The target is the alpha subunit of the snaclec bothrojaracin, from Bothrops jararaca: DCPSDWSSHEGHCYKFFQQKMNWADAERFCSEQAKGGHLVSFQSDGETDFVVNLVTEKIQSTDLYAWIGLRVQNKEKQCSSKWSDGSSVSYENVVGRTVKKCFALEKEQEFFVWINIYCGQQNPFVCKSPPP

The starting design is a 63-residue minibinder: MLEITYRRGEYVARRNGKLIGRFARVGNLYVFSVEDNIYVRPANPKVREKMLEFFERRVRELQ

Predicted complex (target, then binder):
Amino acid sequence: DCPSDWSSHEGHCYKFFQQKMNWADAERFCSEQAKGGHLVSFQSDGETDFVVNLVTEKIQSTDLYAWIGLRVQNKEKQCSSKWSDGSSVSYENVVGRTVKKCFALEKEQEFFVWINIYCGQQNPFVCKSPPP
Amino acid sequence: MLEITYRRGEYVARRNGKLIGRFARVGNLYVFSVEDNIYVRPANPKVREKMLEFFERRVRELQ
């Protein structure tokens, strides 16, 4: 069973935190809140919809972003990304190097897309942990 | 002048010949860029049109 006040979806546990933190602090916070905790990753469209609904229900009207566990890595001549829980996503170079290296759900598009923004920005976030 | 062209699964946006954005499927993701912003969503047929609409809107907003 998931910890108290965490939401369960397909064997994983999720919680939205309204506390605003930069990306690195939010990632560390997730690991402190649950064994194996990380900023949220998405492995399916169903998981994505679940998390988007959770954020939509919980986020304050004045917040524009919610952190997720995805960062840009500029290796060689390509951009690629890795979820903070170690799972991989990769893509061919669609854009050159950028200083906006962390991804968040963006309210303007109803949290439908993930956008790269400055990692030092302070935002609410979603933690994901494996099944207990 | 904004020109959006499609070739081999990729949309490319140019203004006065200068590249300003791209949209493509990359593995299991739709990915598009407009200048230094990158937008990402897991790919499936149900969301492709909406992602393309977002791309087109973002490139037009630069005018």
């Amino acid at each position: 069973d998931c910890p108290s006040d965490w939401s369960s979806h397909e064997g994983h546990c999720y919680k939205f935190f309204q506390q605003k933190m930069n990306w690195a602090d939010a990632e560390r916070f997730c690991s402190e809140q649950a064994k194996g905790g990380h900023l949220v990753s998405f492995q399916s469209d169903g998981e994505t919809d679940f998390v988007v609904n959770l954020v939509t229900e919980k986020i304050q009207s004045t917040d524009l972003y919610a952190w997720i566990g995805l960062r840009v890595q500029n290796k060689e001549k390509q951009c690629s990304s890795k979820w903070s829980d170690g799972s991989s996503v990769s893509y061919e170079n669609v854009v050159g190097r950028t200083v906006k290296k962390c991804f968040a759900l963006e309210k303007e598009q109803e949290f439908f897309v993930w956008i790269n923004i400055y990692c030092g920005q302070q935002n609410p976030f979603v933690c994901k942990s494996p099944p207990p | 002048m904004l020109e959006i062209t499609y070739r081999r699964g990729e949309y490319v946006a140019r203004r006065n010949g200068k590249l300003i954005g791209r949209f493509a499927r990359v593995g299991n993701l739709y990915v598009f860029s407009v200048e230094d912003n990158i937008y990402v969503r897991p790919a499936n047929p149900k969301v492709r049109e909406k992602m393309l609409e977002f791309f087109e809107r973002r490139v037009r907003e630069l005018q």

The binder's fifth strand pairs with a target strand, with backbone hydrogen bonds from binder I38 and V40 to target N116 and W114. The binder's helix covers target F112 and V113, near an acidic loop containing target E108 and E110. Target D45 and D49 form another acidic patch on a helix.

All structures and effects on binding here are computed, so treat them as plausible estimates, not measurements. Each mutant carries substitutions in the binder and is built on, and compared with, the best design so far, the incumbent.

Suppose P42V is introduced into the starting design. What happens to binding?

Prediction: Binding increases greatly. In the fifth strand, proline touches only target W114, whereas valine also reaches target F42, S44 and D45. A branched side chain that favors strands probably fills this corner better. The mutant becomes the incumbent.

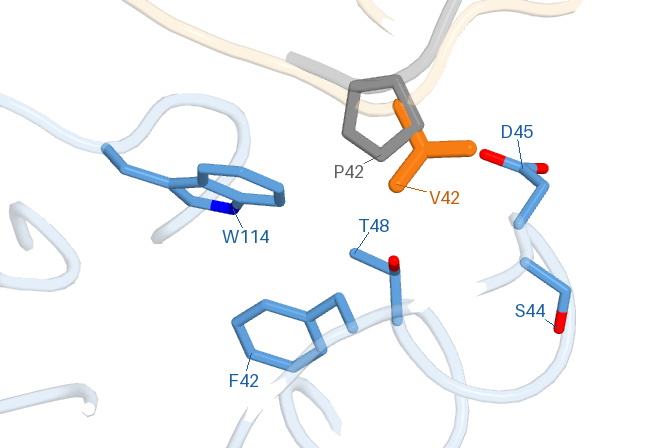
P42V is shown with the old side chain in gray, the new one in orange, and target F42, S44, D45 and W114 in blue. Only one of the repeated predictions is pictured each time, with dashes for its possible hydrogen bonds; only those that persist from model to model count as bonds in the text.

Is there any binding penalty from D36F with I38H?

Prediction: Yes, a large one. Phenylalanine at loop position 36 gives up the salt bridge to target K100. Histidine at 38 keeps the strand pairing and bonds to the backbone of target V94, but leaves target F103. Binder R22 and S33 also lose their hold around target N93 and V94. Either substitution could be responsible.

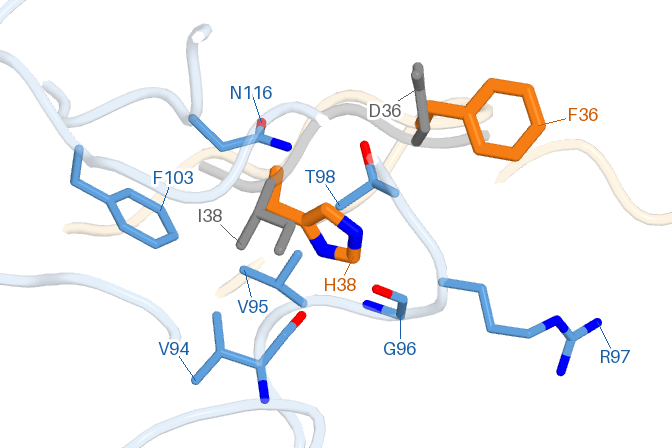
D36F and I38H are shown with target V94, V95, F103 and N116.

How does R41M with F54Q compare with the incumbent in affinity?

Prediction: It falls short. Binder R41, in the fifth strand, forms salt bridges with target D45 and D49, while methionine merely touches target F112. In the helix, glutamine loses the contacts F54 makes with target Q109 and V113. Lost charge pairing and lost packing may both contribute.

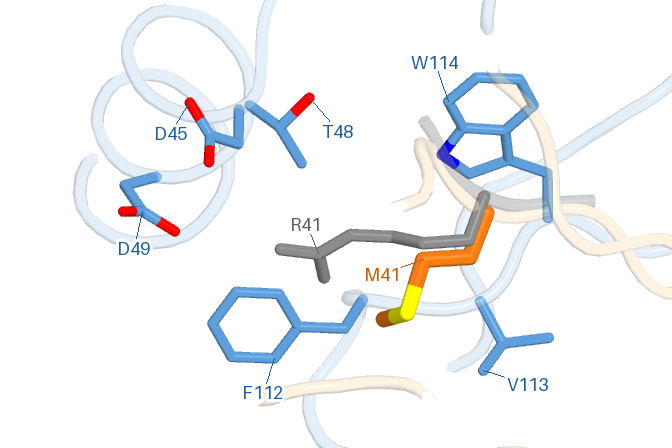
R41M is shown with target D45, D49 and F112.

After V31L and I38N, does the binder hold the target more or less tightly?

Prediction: Far less tightly. Leucine at 31, in the fourth strand, stays against target V94 but loses target Y91. Asparagine at 38 keeps the backbone bonds but no longer reaches target F103. Binder R22 and S33 again lose contacts around target V94, suggesting that the pair unsettles this side of the interface.

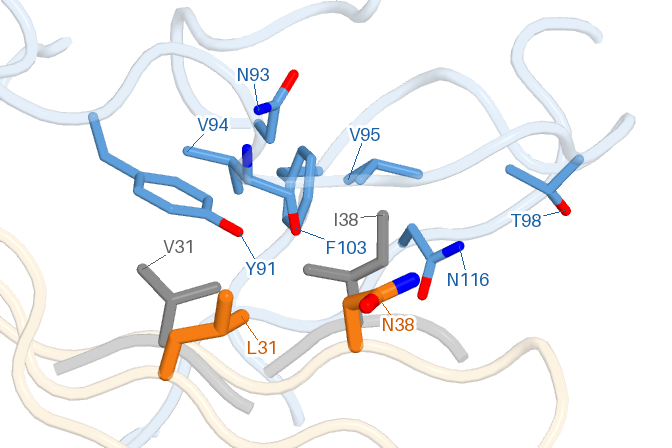
V31L and I38N are shown with target Y91, V94, V95, F103 and N116.

Does K50E with F54L enhance affinity over the incumbent?

Prediction: No, affinity is comparable. Both helix positions keep their partners: target F112 for position 50, and target Q109 and V113 for position 54. Leucine seems an adequate nonpolar stand-in for the ring, although opposing effects could be cancelling. Neither substitution is kept here.

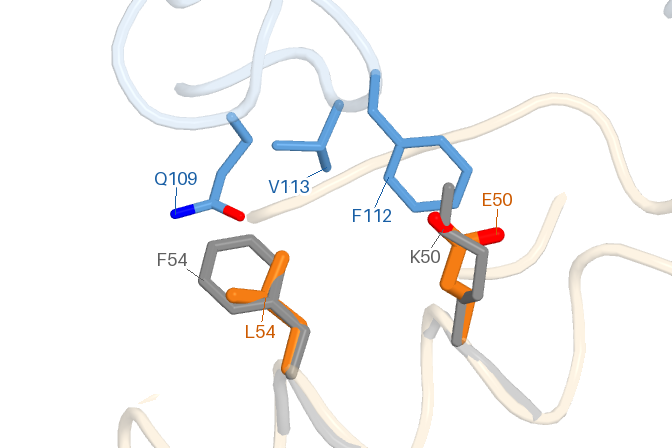
K50E and F54L are shown with target Q109, F112 and V113.

What happens to binding if I38D is introduced?

Prediction: Binding stays put, and so does the incumbent. Aspartate loses target F103 and the backbone pairing with target N116, but hydrogen-bonds to target Y91 and the backbone of target V94 and V95. These bonds plausibly compensate. Losing F103 is therefore not a sufficient explanation for the earlier mutants at 38.

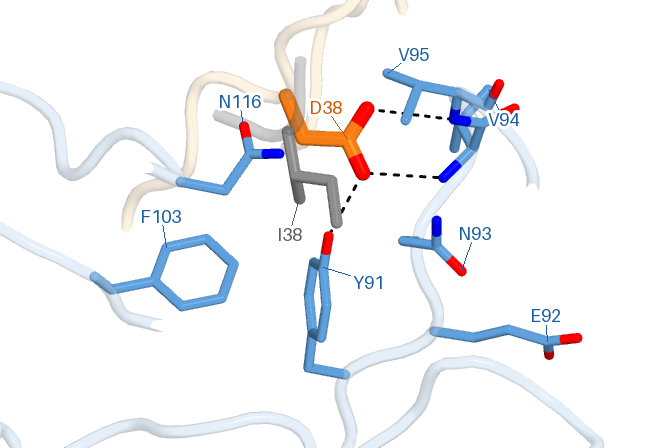
I38D is shown with target Y91, V94, V95, F103 and N116.

Do V31I and V42P together carry a binding penalty?

Prediction: Yes, they do. Restoring proline removes the contacts with target F42, S44 and D45, while isoleucine at 31 keeps target Y91 but loses target V94. This agrees with the effect of P42V alone, though V31I may play a part.

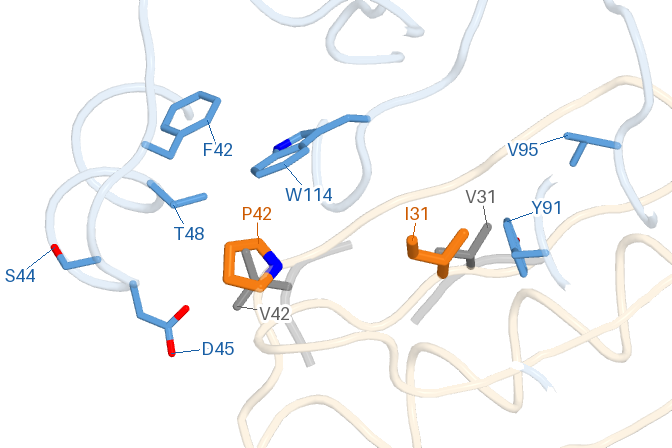
V31I and V42P are shown with target F42, S44, D45, Y91 and W114.

How does the affinity of the R22M mutant compare with the incumbent's?

Prediction: It matches closely, so R22 stays. In the third strand, methionine trades arginine's hydrogen bond to the backbone of target N93 for nonpolar contact with target V89, and still touches target V94. The exchange appears even.

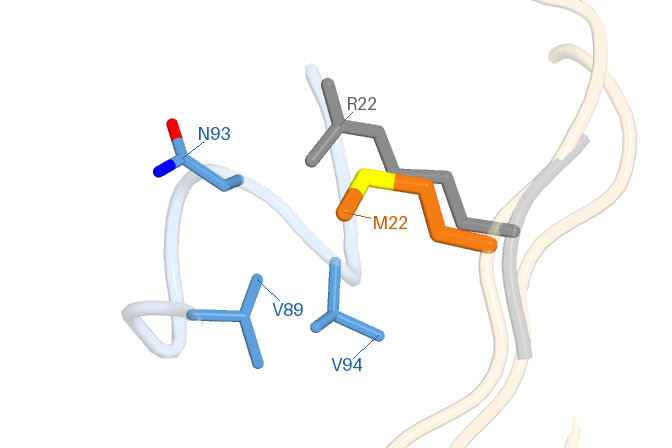
R22M is shown with target V89, N93 and V94.

After K50R and R58K, is binding tighter or looser?

Prediction: Tighter. Lysine at 50 only rests against target F112. Arginine keeps that contact, adding a salt bridge to target E110 and a hydrogen bond to the backbone of target Q109. Further along the helix, either residue at 58 only grazes target E108. Arginine's reach and broad charged tip at 50 are the likelier explanation, but the pair does not isolate them. Both substitutions join the incumbent.

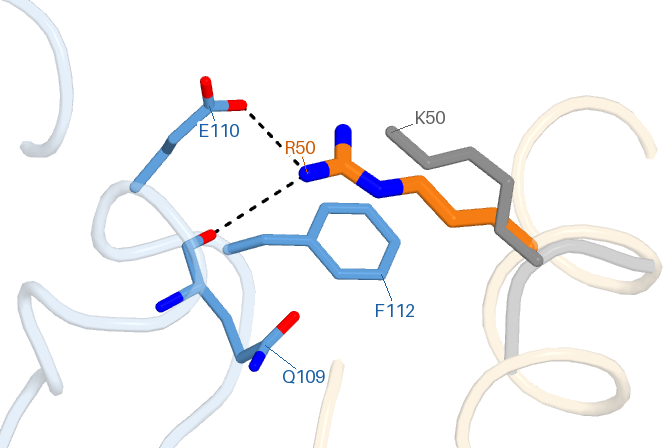
K50R is shown with target Q109, E110 and F112.

Does the mutant with N44R and F54S show enhanced affinity?

Prediction: No, affinity is greatly diminished. Arginine at loop position 44 adds a salt bridge to target D45, which asparagine only touches. Serine at 54 replaces packing against target Q109 and V113 with a hydrogen bond to Q109, and binder R22 and S33 lose contacts around target V94. New polar bonds apparently cannot make up for these losses.

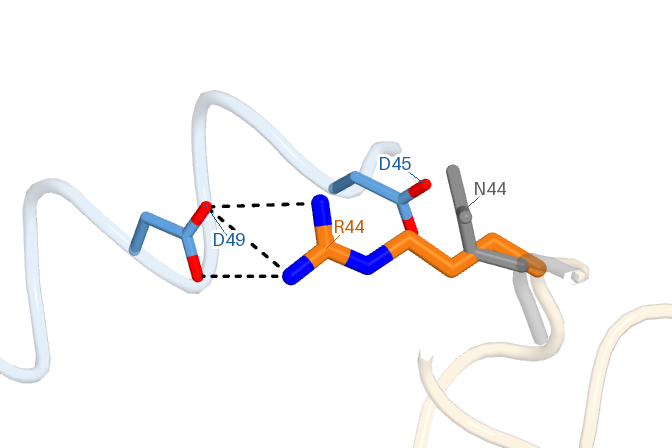
N44R is shown with target D45 and D49.

Suppose N37D and R41K are introduced. What happens to binding?

Prediction: Binding decreases. In the fifth strand, aspartate at 37 turns a hydrogen bond with target K100 into a salt bridge. Lysine at 41 holds on to target F112 but loses target D45, T48 and D49, and binder R50 loses its bridge to target E110. Positive charge alone may not be enough at 41.

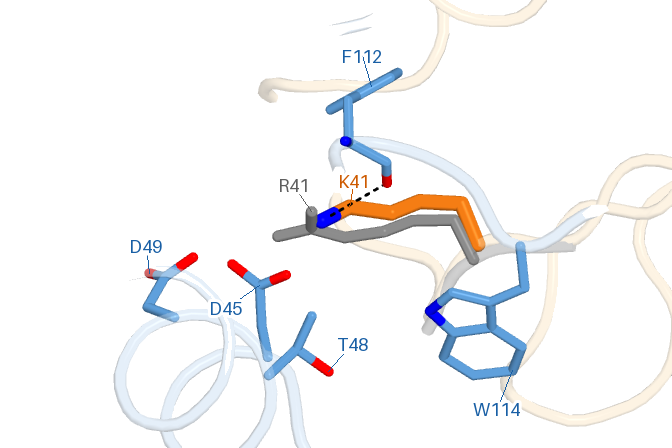
R41K is shown with target D45, T48, D49 and F112.

Is there any binding penalty from R15L with F54L?

Prediction: None; binding improves. Position 15, in the second strand, has no lasting contact with the target before or after, and leucine at 54 keeps target Q109 and V113. Elsewhere, binder K58 gains a salt bridge to target E108 and binder N37 meets target I115. The substituted residues' own contacts do not explain the gain, and F54L brings none when paired with K50E. Both substitutions are carried forward.

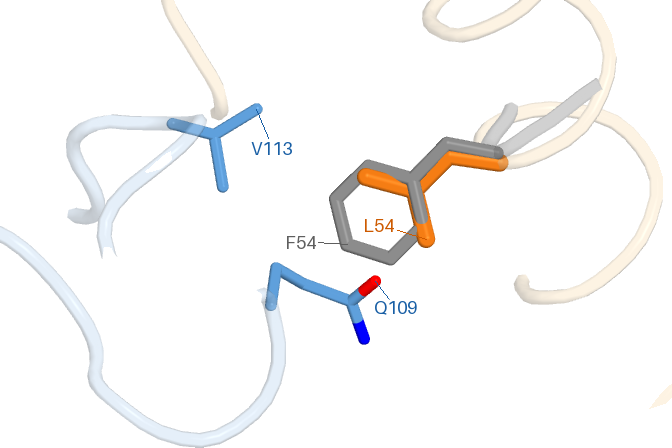
F54L is shown with target Q109 and V113.

How does D36Q with R41Y compare in affinity with this new incumbent?

Prediction: It falls far short. Glutamine at 36 exchanges the salt bridge to target K100 for hydrogen bonds to target T98. Tyrosine at 41 lies against target T48, F112 and W114 but cannot form salt bridges with target D45 and D49. Removing charge pairs at both ends of the strand is probably the cost.

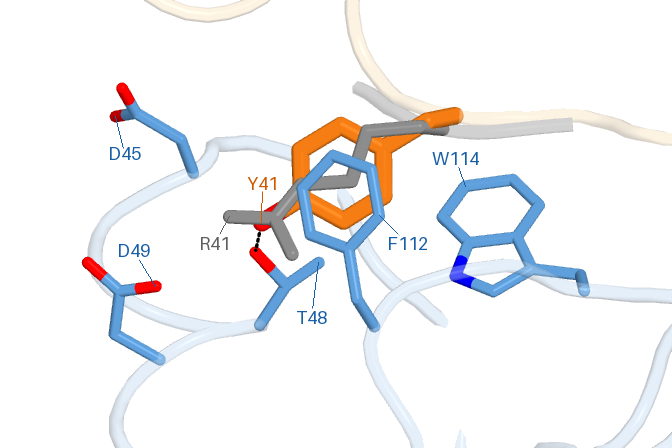
R41Y is shown with target D45, T48, D49, F112 and W114.

After V40L, does the binder grip more or less firmly?

Prediction: Apparently neither, and V40 stays. Leucine preserves the packing against target F103 and W114 and the backbone bond to W114, so this hydrophobic spot seems to accept extra bulk without rewarding it.

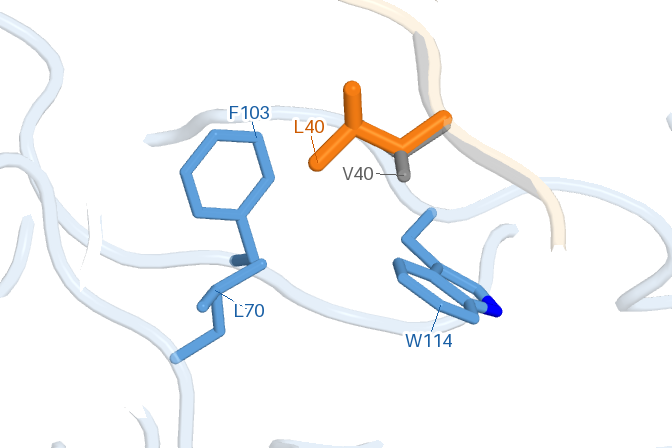
V40L is shown with target L70, F103 and W114.

Does R22L enhance affinity over the incumbent?

Prediction: No, affinity is comparable, and the substitution is dropped. Arginine now simply leans on target N93, while leucine only brushes target N93 and V94. That contact seems to be worth little.

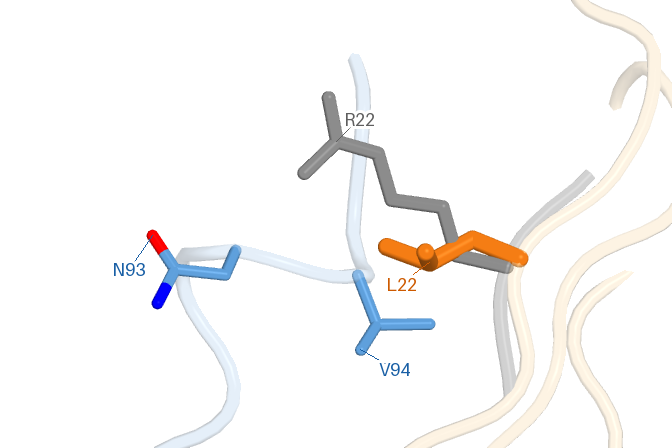
R22L is shown with target N93 and V94.

What happens to binding with R22Q instead?

Prediction: Binding holds steady, and the incumbent stands. Glutamine makes only faint contact with target N93. With charged, neutral polar and nonpolar residues faring alike, position 22 looks permissive.

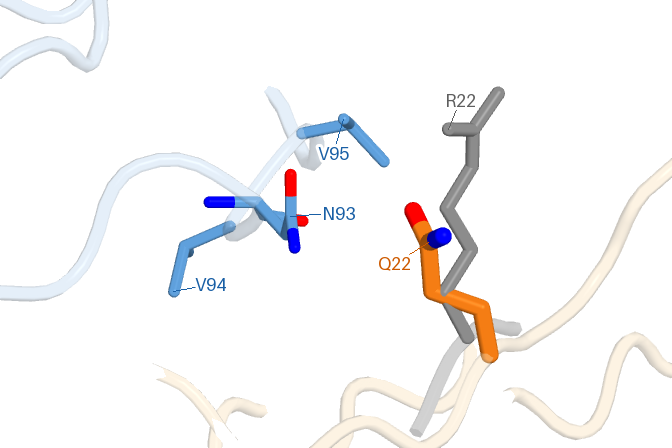
R22Q is shown with target N93, V94 and V95.

Do R50E and K58G together carry a binding penalty?

Prediction: Yes, there is a penalty. Glutamate at 50 still touches target F112 but loses the bonds to target Q109 and E110, and glycine removes the salt bridge to target E108. A more negative helix probably suits this acidic loop poorly, and glycine may also loosen the helix.

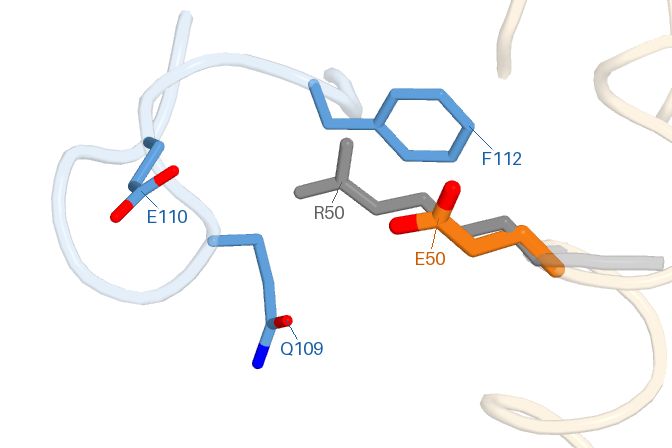
R50E is shown with target Q109, E110 and F112.

How does F32M with R50M compare with the incumbent in affinity?

Prediction: It falls short. Methionine at 50 retains target F112 but gives up the bonds to target Q109 and E110, again pointing to arginine's polar tip. Neither residue at 32, in the fourth strand, makes sustained contact with the target, though an effect on the binder's fold is possible.

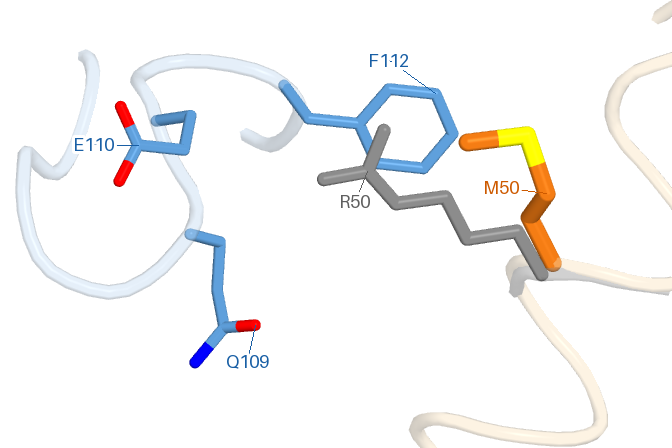
R50M is shown with target Q109, E110 and F112.

After E10V and V40I, is binding tighter or looser?

Prediction: Binding looks unchanged. Valine at 10, in the second strand, loses a glancing contact with target N93. Isoleucine at 40 keeps target F103 and W114 and adds target Y91, with no evident net benefit. Neither substitution is kept.

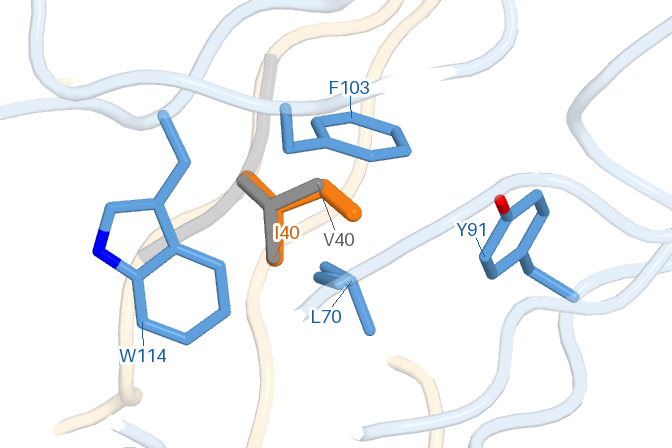
V40I is shown with target L70, Y91, F103 and W114.

The best design overall carries R15L, P42V, K50R, F54L and R58K. Its interface is modelled with confidence, and it is predicted to bind far better than the start: MLEITYRRGEYVARLNGKLIGRFARVGNLYVFSVEDNIYVRVANPKVRERMLELFERKVRELQ

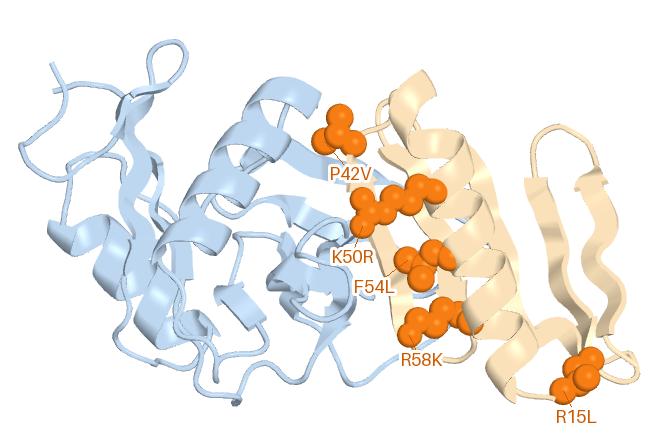
The final complex is shown with the target in pale blue, the binder in pale orange, and side chains that differ from the start as orange spheres.

The predictions favor a binder strand paired with target W114 and N116. Valine at binder position 42, reaching target F42 and S44, has the clearest individual support. Position 40 accepts valine, leucine or isoleucine against target F103 and W114, and position 38 accepts either isoleucine's packing or aspartate's hydrogen bonds. Position 22 is forgiving.

Around that strand, on the evidence of paired substitutions, the predictions favor matched charges: binder R41 with target D45 and D49, binder D36 with target K100, and binder R50, perhaps helped by K58, with the target's E108 to E110 loop. They also favor leucine or phenylalanine at binder position 54, over target V113. They argue against proline at 42, polar residues at 54, histidine or asparagine at 38 in the combinations tried, and giving up the salt bridges at 36, 41 or 50, even by swapping arginine for lysine.